What a 94-residue minibinder needs against a DUF2442 domain-containing protein

The target is a bacterial DUF2442 domain-containing protein, and the binder is a small helical protein. The structures and the effects on binding below are all computed, and no experiment stands behind any of them.

Target sequence: MLHLIKQINRVEPFKLNVLFNTGETKTVDLNQKLIDWSRSENSKFKDLLNPDYFMTVKLNTDLETVYWDNGIDFCPDSLYDWGK
Starting binder sequence: MSALKLKFIIRLFAREQAYRIFKIEASELNQIKKEVKKLEKYEENKFLKKFLEQIVKIIKKYSNLSKKEGAKKAYDEIELFVHEKIDEVYAALQ

In silico complex, binder last:
Amino acid sequence: MLHLIKQINRVEPFKLNVLFNTGETKTVDLNQKLIDWSRSENSKFKDLLNPDYFMTVKLNTDLETVYWDNGIDFCPDSLYDWGK
Amino acid sequence: MSALKLKFIIRLFAREQAYRIFKIEASELNQIKKEVKKLEKYEENKFLKKFLEQIVKIIKKYSNLSKKEGAKKAYDEIELFVHEKIDEVYAALQ
């Protein structure tokens, strides 16, 4: 099943609590992913390790995905799989 | 087409290929194919072609694992690959 994010309920460094199209609410802890994926010197993931910047996450209501202005997003299916 | 929408469609392409390679049955397959078809206007673009071919290679790399484990590993590697290359691919489509 394809997952879509209907709503961002709560944001903490470095966690997202989101409502999926399944009616499920999950908390996704992105801390380790951000560390692992920010090893490249030019990685945009490094910006998300700044707590103030992480808090600026947005929902694109047409695509029903989360994103940051620097161009980072995460596949909703991946967020669903990683979430608890 | 925005960069976010391009990534959305690329992720659907990855799902379509993973369903084919891992032999996963999915009710959303026809919907996915309709969205992926939007890439046809770029079929002669070398950067997009190579990018999509690499996604298929990543999926095949894990095709000897179980459907659940293989797809999970492939999708994680594809997420990183997409973020590493998407700006170059998007620029080439402009």

The starting design sits on the target mainly through helices 1 and 4, with helix 2 at one edge. On helix 1, binder L4 lies against target Y67 and D73, K7 and R11 both form salt bridges with D73, and R15 pairs with D77. On helix 2, E28 and I32 meet the target's first residues, M1 and L2. On helix 4, L80 covers W37, H83 sits by F45 and I72, and D87 pairs with K44. Each round below tests its replacements on the template, meaning the best design so far.

1. Round 1 makes two replacements on helix 2, E28→L and I32→V. In the modelled double variant, the interaction with the target is strongly weakened. E28 hydrogen-bonds to the backbone of target M1 and touches M1 and L2; L28 keeps only the M1 contact. I32 rests on L2, but the shorter V32 has no steady contact. Lost polarity at 28 and lost size at 32 may both matter, and the pair can't be separated. The template stays as it was.

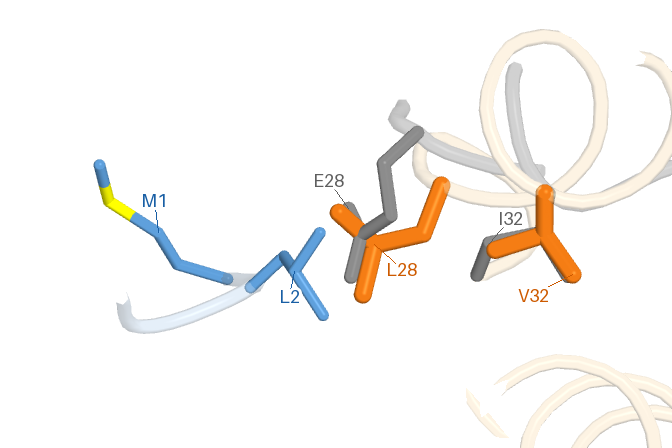
Close-up of E28→L and I32→V with target M1 and L2; the old side chains are gray, the new ones orange and the target's residues blue. Here and below, any dashes link polar atoms that lie close in one sampled model; only those that persist from model to model count as bonds in the text.

2. Round 2 is K7→H, on helix 1. When it is modelled, the complex with the target is destabilized. K7 forms a salt bridge with target D73 and hydrogen-bonds to the backbone of G71, whereas H7 makes only marginal contact with D73. A likely reason is charge: lysine is reliably positive, and histidine is mostly neutral. K7 stays.

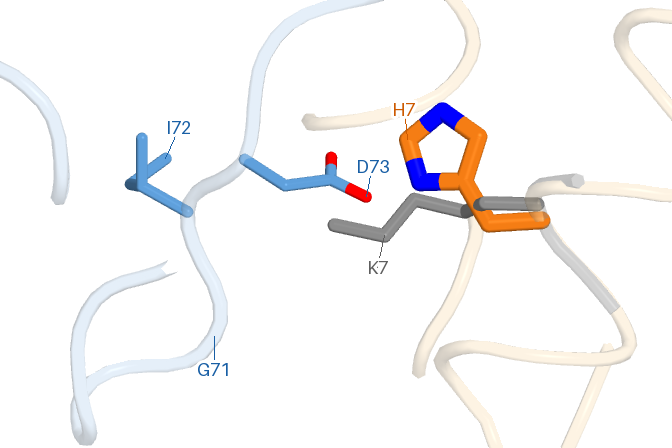
Close-up of K7→H with target G71, I72 and D73.

3. Round 3 is K5→F, also on helix 1. It likely makes the binder, relative to the template, a much looser one. K5 lies along target L63, while the model can't settle on a position for F5. An aromatic ring next to a leucine sounds reasonable on paper, and the contacts don't explain why the predicted loss is so large. K5 stays.

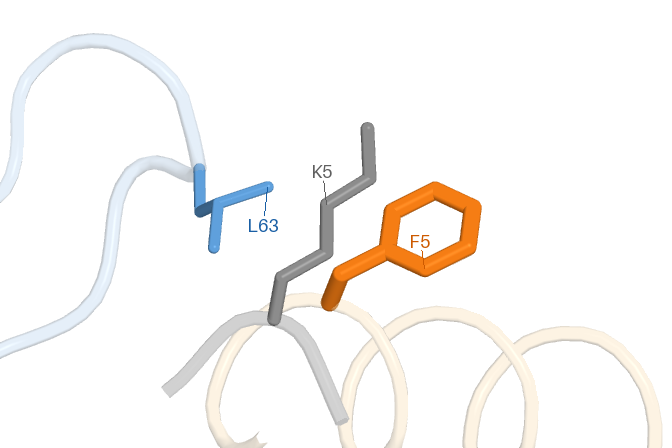
Close-up of K5→F with target L63.

4. Round 4 returns to helix 2 with E28→H. In the modelled variant, the interaction with the target is about preserved. H28 does what E28 does: it hydrogen-bonds to the backbone of target M1 and touches M1 and L2. That suggests a negative charge isn't essential here, as long as the side chain is polar. With no clear gain, E28 stays in the template.

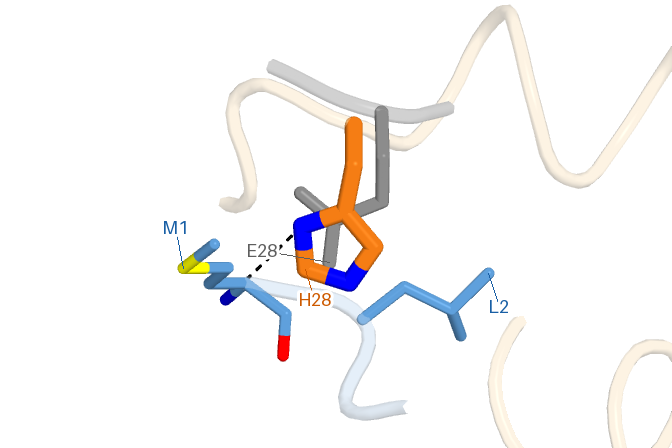
Close-up of E28→H with target M1 and L2.

5. Round 5 is L80→F, on helix 4. When it is modelled, the complex with the target is stabilized. L80 touches only target W37; F80 keeps that contact and adds F45. The larger aromatic side chain probably suits this aromatic patch better. L80→F is carried forward, so the template now has F80.

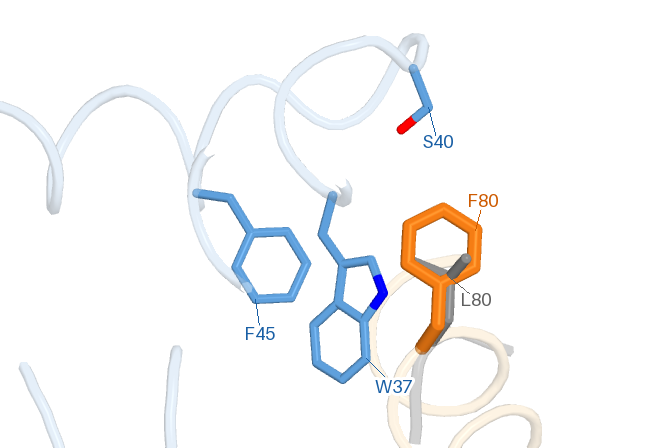
Close-up of L80→F with target W37, S40 and F45.

6. Round 6 pairs E28→D on helix 2 with K50→N on helix 3. Together they likely make a looser binder than the template. D28 moves its hydrogen bond from the backbone of target M1 to that of L2 and loses its contact with M1. Residue 50 has no steady target contact before or after. The shorter acid may reach less of the target, but the pair doesn't show which replacement costs binding. Neither is kept.

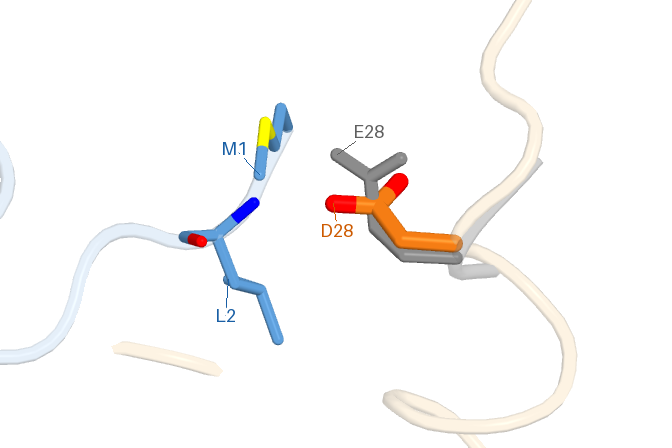
Close-up of E28→D with target M1 and L2.

7. Round 7 combines K7→L on helix 1 with K72→D on helix 4. In the modelled variant, the interaction with the target is weakened. L7 has only slight contact with target G71 and D73, in place of a salt bridge and a backbone hydrogen bond. K72 pairs with target D81, and D72 puts a negative charge beside it instead. Losing two attractive charge pairs is a plausible cause, though their shares are unknown. Both lysines stay.

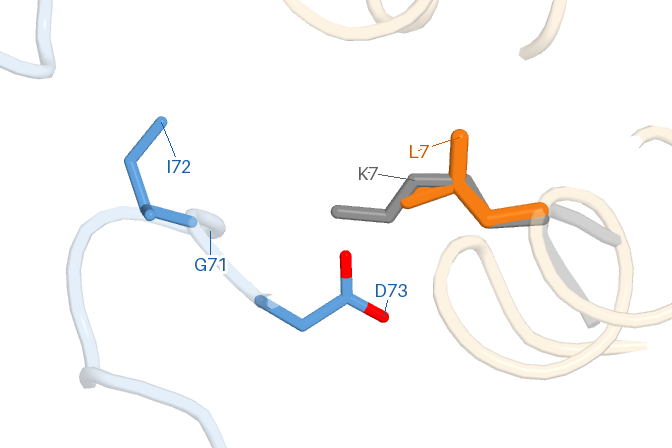
Close-up of K7→L with target G71, I72 and D73.

8. Round 8 combines L4→F on helix 1 with E28→D on helix 2. When both are modelled, the complex with the target is stabilized. F4 keeps L4's contacts with target Y67 and D73 and adds G71. D28 touches M1 and L2 and hydrogen-bonds to the backbone of L2. The bigger aromatic side chain beside Y67 may help, but the two effects aren't separated. Both are carried forward, alongside F80.

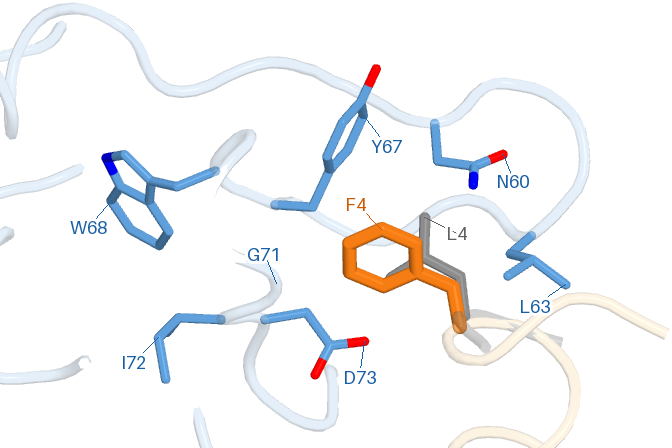
Close-up of L4→F with target N60, L63, Y67, W68, G71, I72 and D73.

9. Round 9 makes two replacements on helix 1, R11→K and Y19→Q. They likely make the binder much looser than the template. K11 keeps both of R11's contacts, the salt bridge with target D73 and the touch on C75, and residue 19 never has a steady contact. What does disappear is the contact of binder L12 and I32 with target L2. Nothing at the replaced positions explains so large a drop. R11 and Y19 stay.

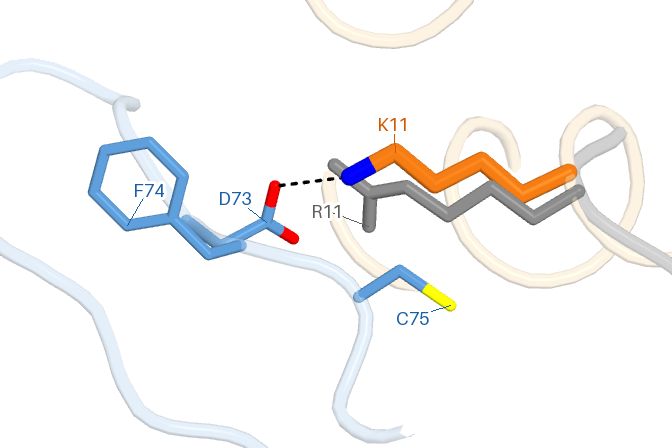
Close-up of R11→K with target D73, F74 and C75.

10. Round 10 is Y75→R, on helix 4. In the modelled variant, the interaction with the target is about preserved. Y75 has no steady contact, while R75 lies against target D77 and forms a salt bridge with D81. Meanwhile binder R15 shifts toward M1 and L2, and I32 loses L2. The new charge pair may simply be offset by those shifts. Y75 stays.

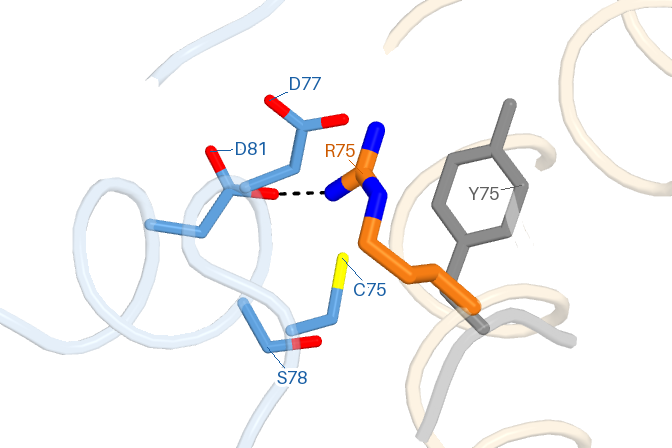
Close-up of Y75→R with target C75, D77, S78 and D81.

11. Round 11 combines R15→Y on helix 1 with E79→N on helix 4. When both are modelled, the complex with the target is strongly destabilized. Y15 gains contacts with target L2 and C75 but trades R15's salt bridge with D77 for a hydrogen bond. N79 keeps W37 and loses F74 and the hydrogen bond to the backbone of C75. The lost charge pair and the lost backbone bond are both candidate causes. The template is unchanged.

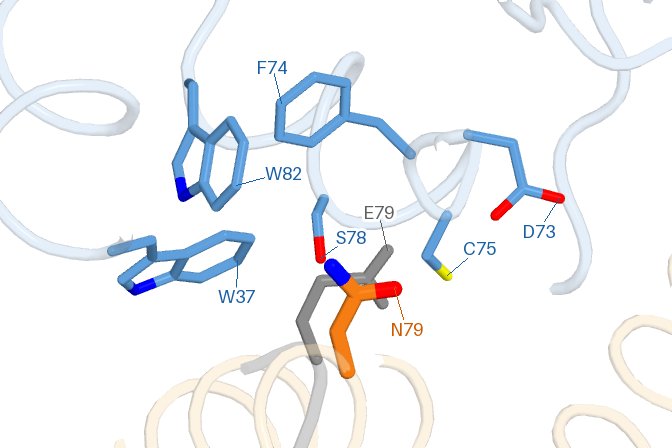
Close-up of E79→N with target W37, D73, F74, C75, S78 and W82.

12. Round 12 is Q31→R, on helix 2. It likely makes the binder neither clearly tighter nor clearly looser than the template. Q31 rests on target L2, and R31 hardly reaches it. L2 is uncharged, so the added positive charge has no obvious partner there. Q31 stays.

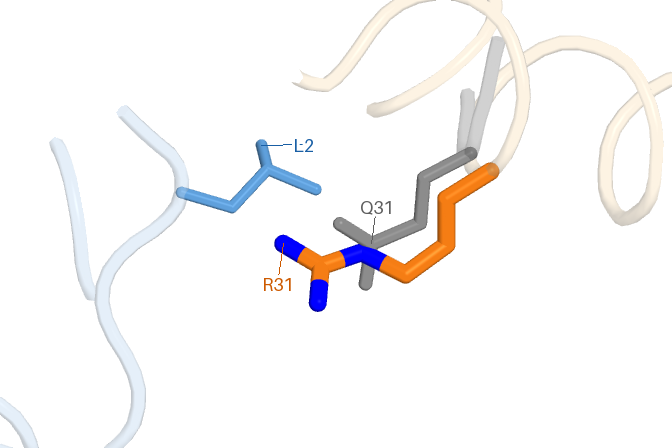
Close-up of Q31→R with target L2.

13. Round 13 tries K7→N on helix 1. In the modelled variant, the interaction with the target is strongly weakened. N7 still hydrogen-bonds to target D73, but the salt bridge and the hydrogen bond to the backbone of G71 are gone. Asparagine is polar but uncharged, which again points to the value of a full positive charge beside D73. K7 stays.

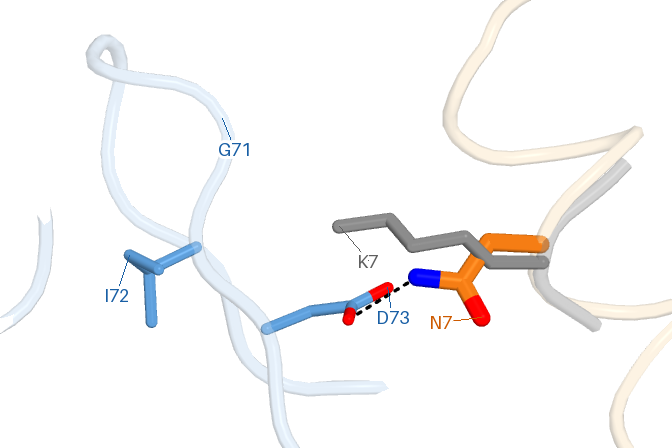
Close-up of K7→N with target G71, I72 and D73.

14. Round 14 makes two replacements on helix 4, D76→N and E79→M. When they are modelled, the complex with the target is strongly destabilized. N76 keeps D76's contact and hydrogen bond with target W82 and no longer sets a like charge near D81. M79 touches W37, F74, C75 and W82 but loses the hydrogen bond to the backbone of C75. Greasy contact may not repay that lost polar bond, though the pair leaves this open. Both original residues stay.

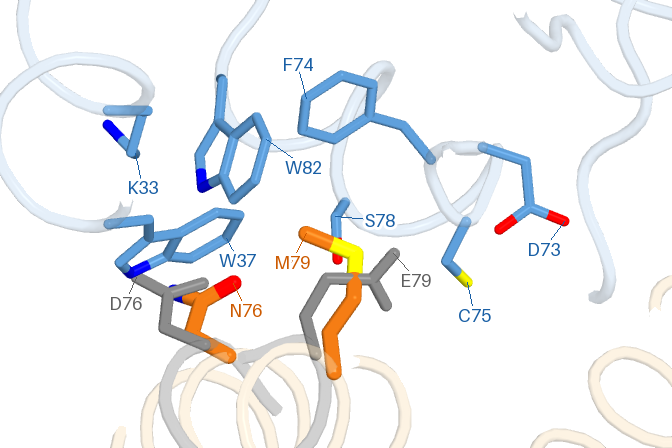
Close-up of D76→N and E79→M with target K33, W37, D73, F74, C75, S78 and W82.

15. Round 15 is K72→N, on helix 4. It likely leaves the binder about as tight as the template. K72 forms a salt bridge with target D81, and N72 replaces it with a hydrogen bond. A polar partner for D81 seems to be enough here, even without the charge. K72 stays.

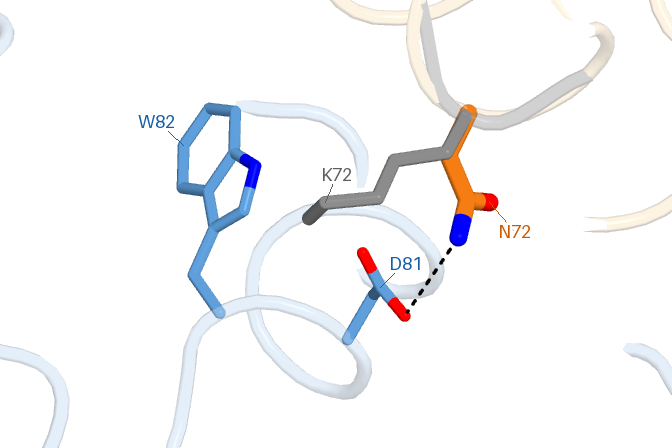
Close-up of K72→N with target D81 and W82.

16. Round 16 puts a different side chain at the same position, K72→V. In the modelled variant, the interaction with the target is weakened. V72 only grazes target D81, and a nonpolar side chain can offer that acid neither a charge nor a hydrogen bond. K72 stays.

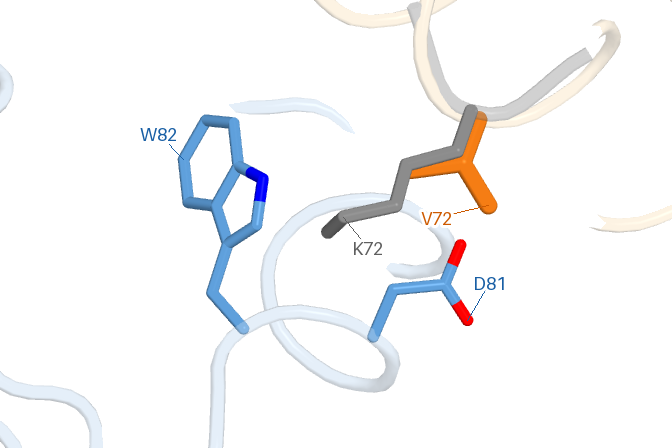
Close-up of K72→V with target D81 and W82.

17. Round 17 is H83→N, on helix 4. When it is modelled, the complex with the target is stabilized. N83 keeps H83's contacts with target F45 and I72 and its hydrogen bond to the backbone of D73, losing only the bond to D73's side chain. Nearby, binder E79 no longer sits close to the like charge of D73 and now touches C75, S78 and W82. Relief of that repulsion may contribute. H83→N is carried forward, joining F4, D28 and F80.

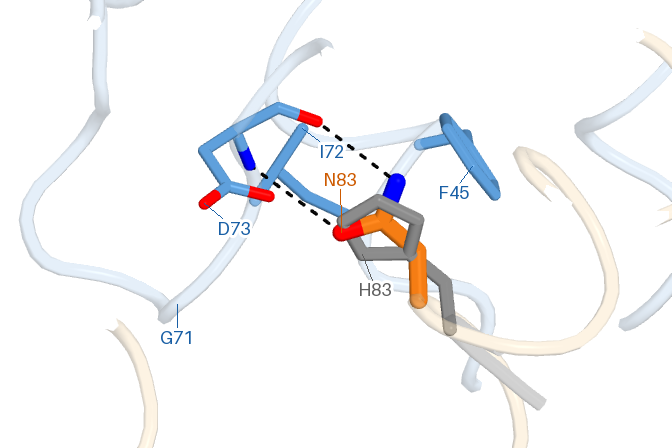
Close-up of H83→N with target F45, G71, I72 and D73.

18. Round 18 combines D28→S on helix 2 with E79→K on helix 4. Together they likely make a much looser binder than the template. D28 rests on target L2, and E79 touches W37, C75, S78 and W82 and hydrogen-bonds to the backbone of C75. Neither S28 nor K79 settles into a reliable position. Reversing the charge at 79 may be disruptive, but the pair doesn't isolate it. D28 and E79 stay.

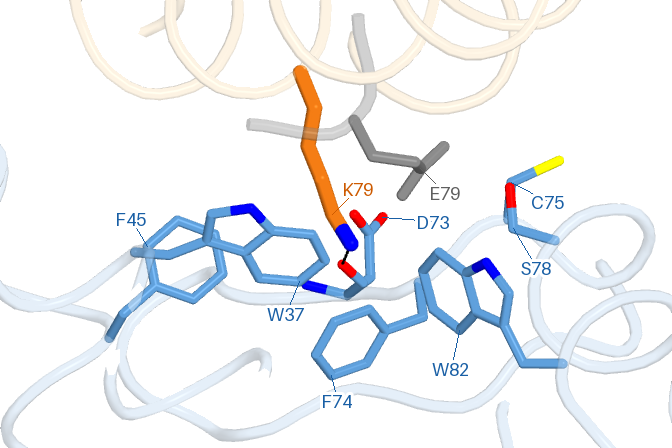
Close-up of E79→K with target W37, F45, D73, F74, C75, S78 and W82.

19. Round 19 is E79→D, on helix 4. In the modelled variant, the interaction with the target is weakened. D79 keeps the hydrogen bond to the backbone of target C75 but loses W37, C75's side, S78 and W82, and it sits near the like charge of D73. The acid is the same and the side chain shorter, so length probably matters. E79 stays.

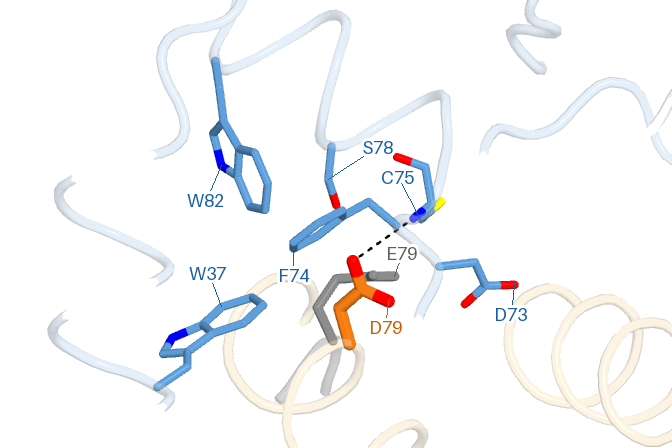
Close-up of E79→D with target W37, D73, F74, C75, S78 and W82.

The best design is therefore the template from round 17, which differs from the start by L4→F, E28→D, L80→F and H83→N. It is predicted to bind far better than the starting design.

Final binder sequence: MSAFKLKFIIRLFAREQAYRIFKIEASDLNQIKKEVKKLEKYEENKFLKKFLEQIVKIIKKYSNLSKKEGAKKAYDEIEFFVNEKIDEVYAALQ

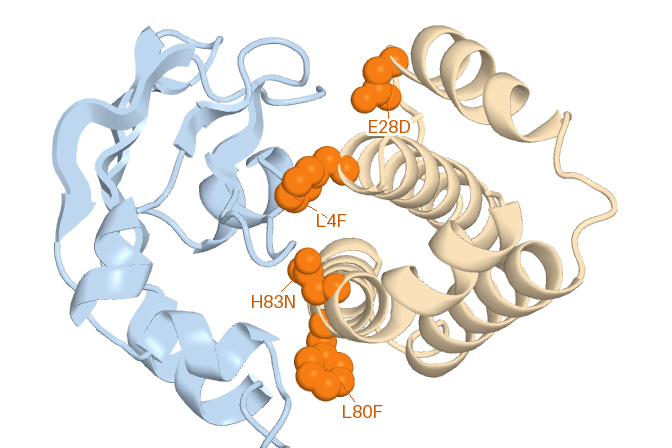
The whole final complex, with the target pale blue, the binder pale orange and the side chains that differ from the start shown as orange spheres.

So what does this target want from a binder? The predictions favor aromatic side chains where the target is itself aromatic. F80 against W37 and F45 is the clearest case, because it is tested alone; F4 beside Y67 looks similar but arrives together with D28.

Facing the target's acids, they favor keeping lysine at 7, since histidine and asparagine both lose there, as does leucine in a pair. Position 72 is more forgiving: lysine or asparagine serves D81, and valine does not. R11 and R15 pair with D73 and D77, but they are only tested alongside other replacements, so their importance is less certain.

Position 79 favors glutamate, long enough to touch W37 and W82 while hydrogen-bonding to the backbone of C75. Aspartate alone is worse, and asparagine, methionine and lysine all appear in losing pairs. At 83, a small polar side chain that bonds to the backbone of D73 does well.

Near M1 and L2, a polar residue at 28 looks sensible, with histidine about equal to glutamate and aspartate present in the best design, though its own effect is never isolated. What to avoid is nonpolar or negative side chains facing D73 and D81, a phenylalanine at 5, and the assumption that keeping a contact keeps the binding: round 9 shows a large predicted loss that its local contacts don't explain.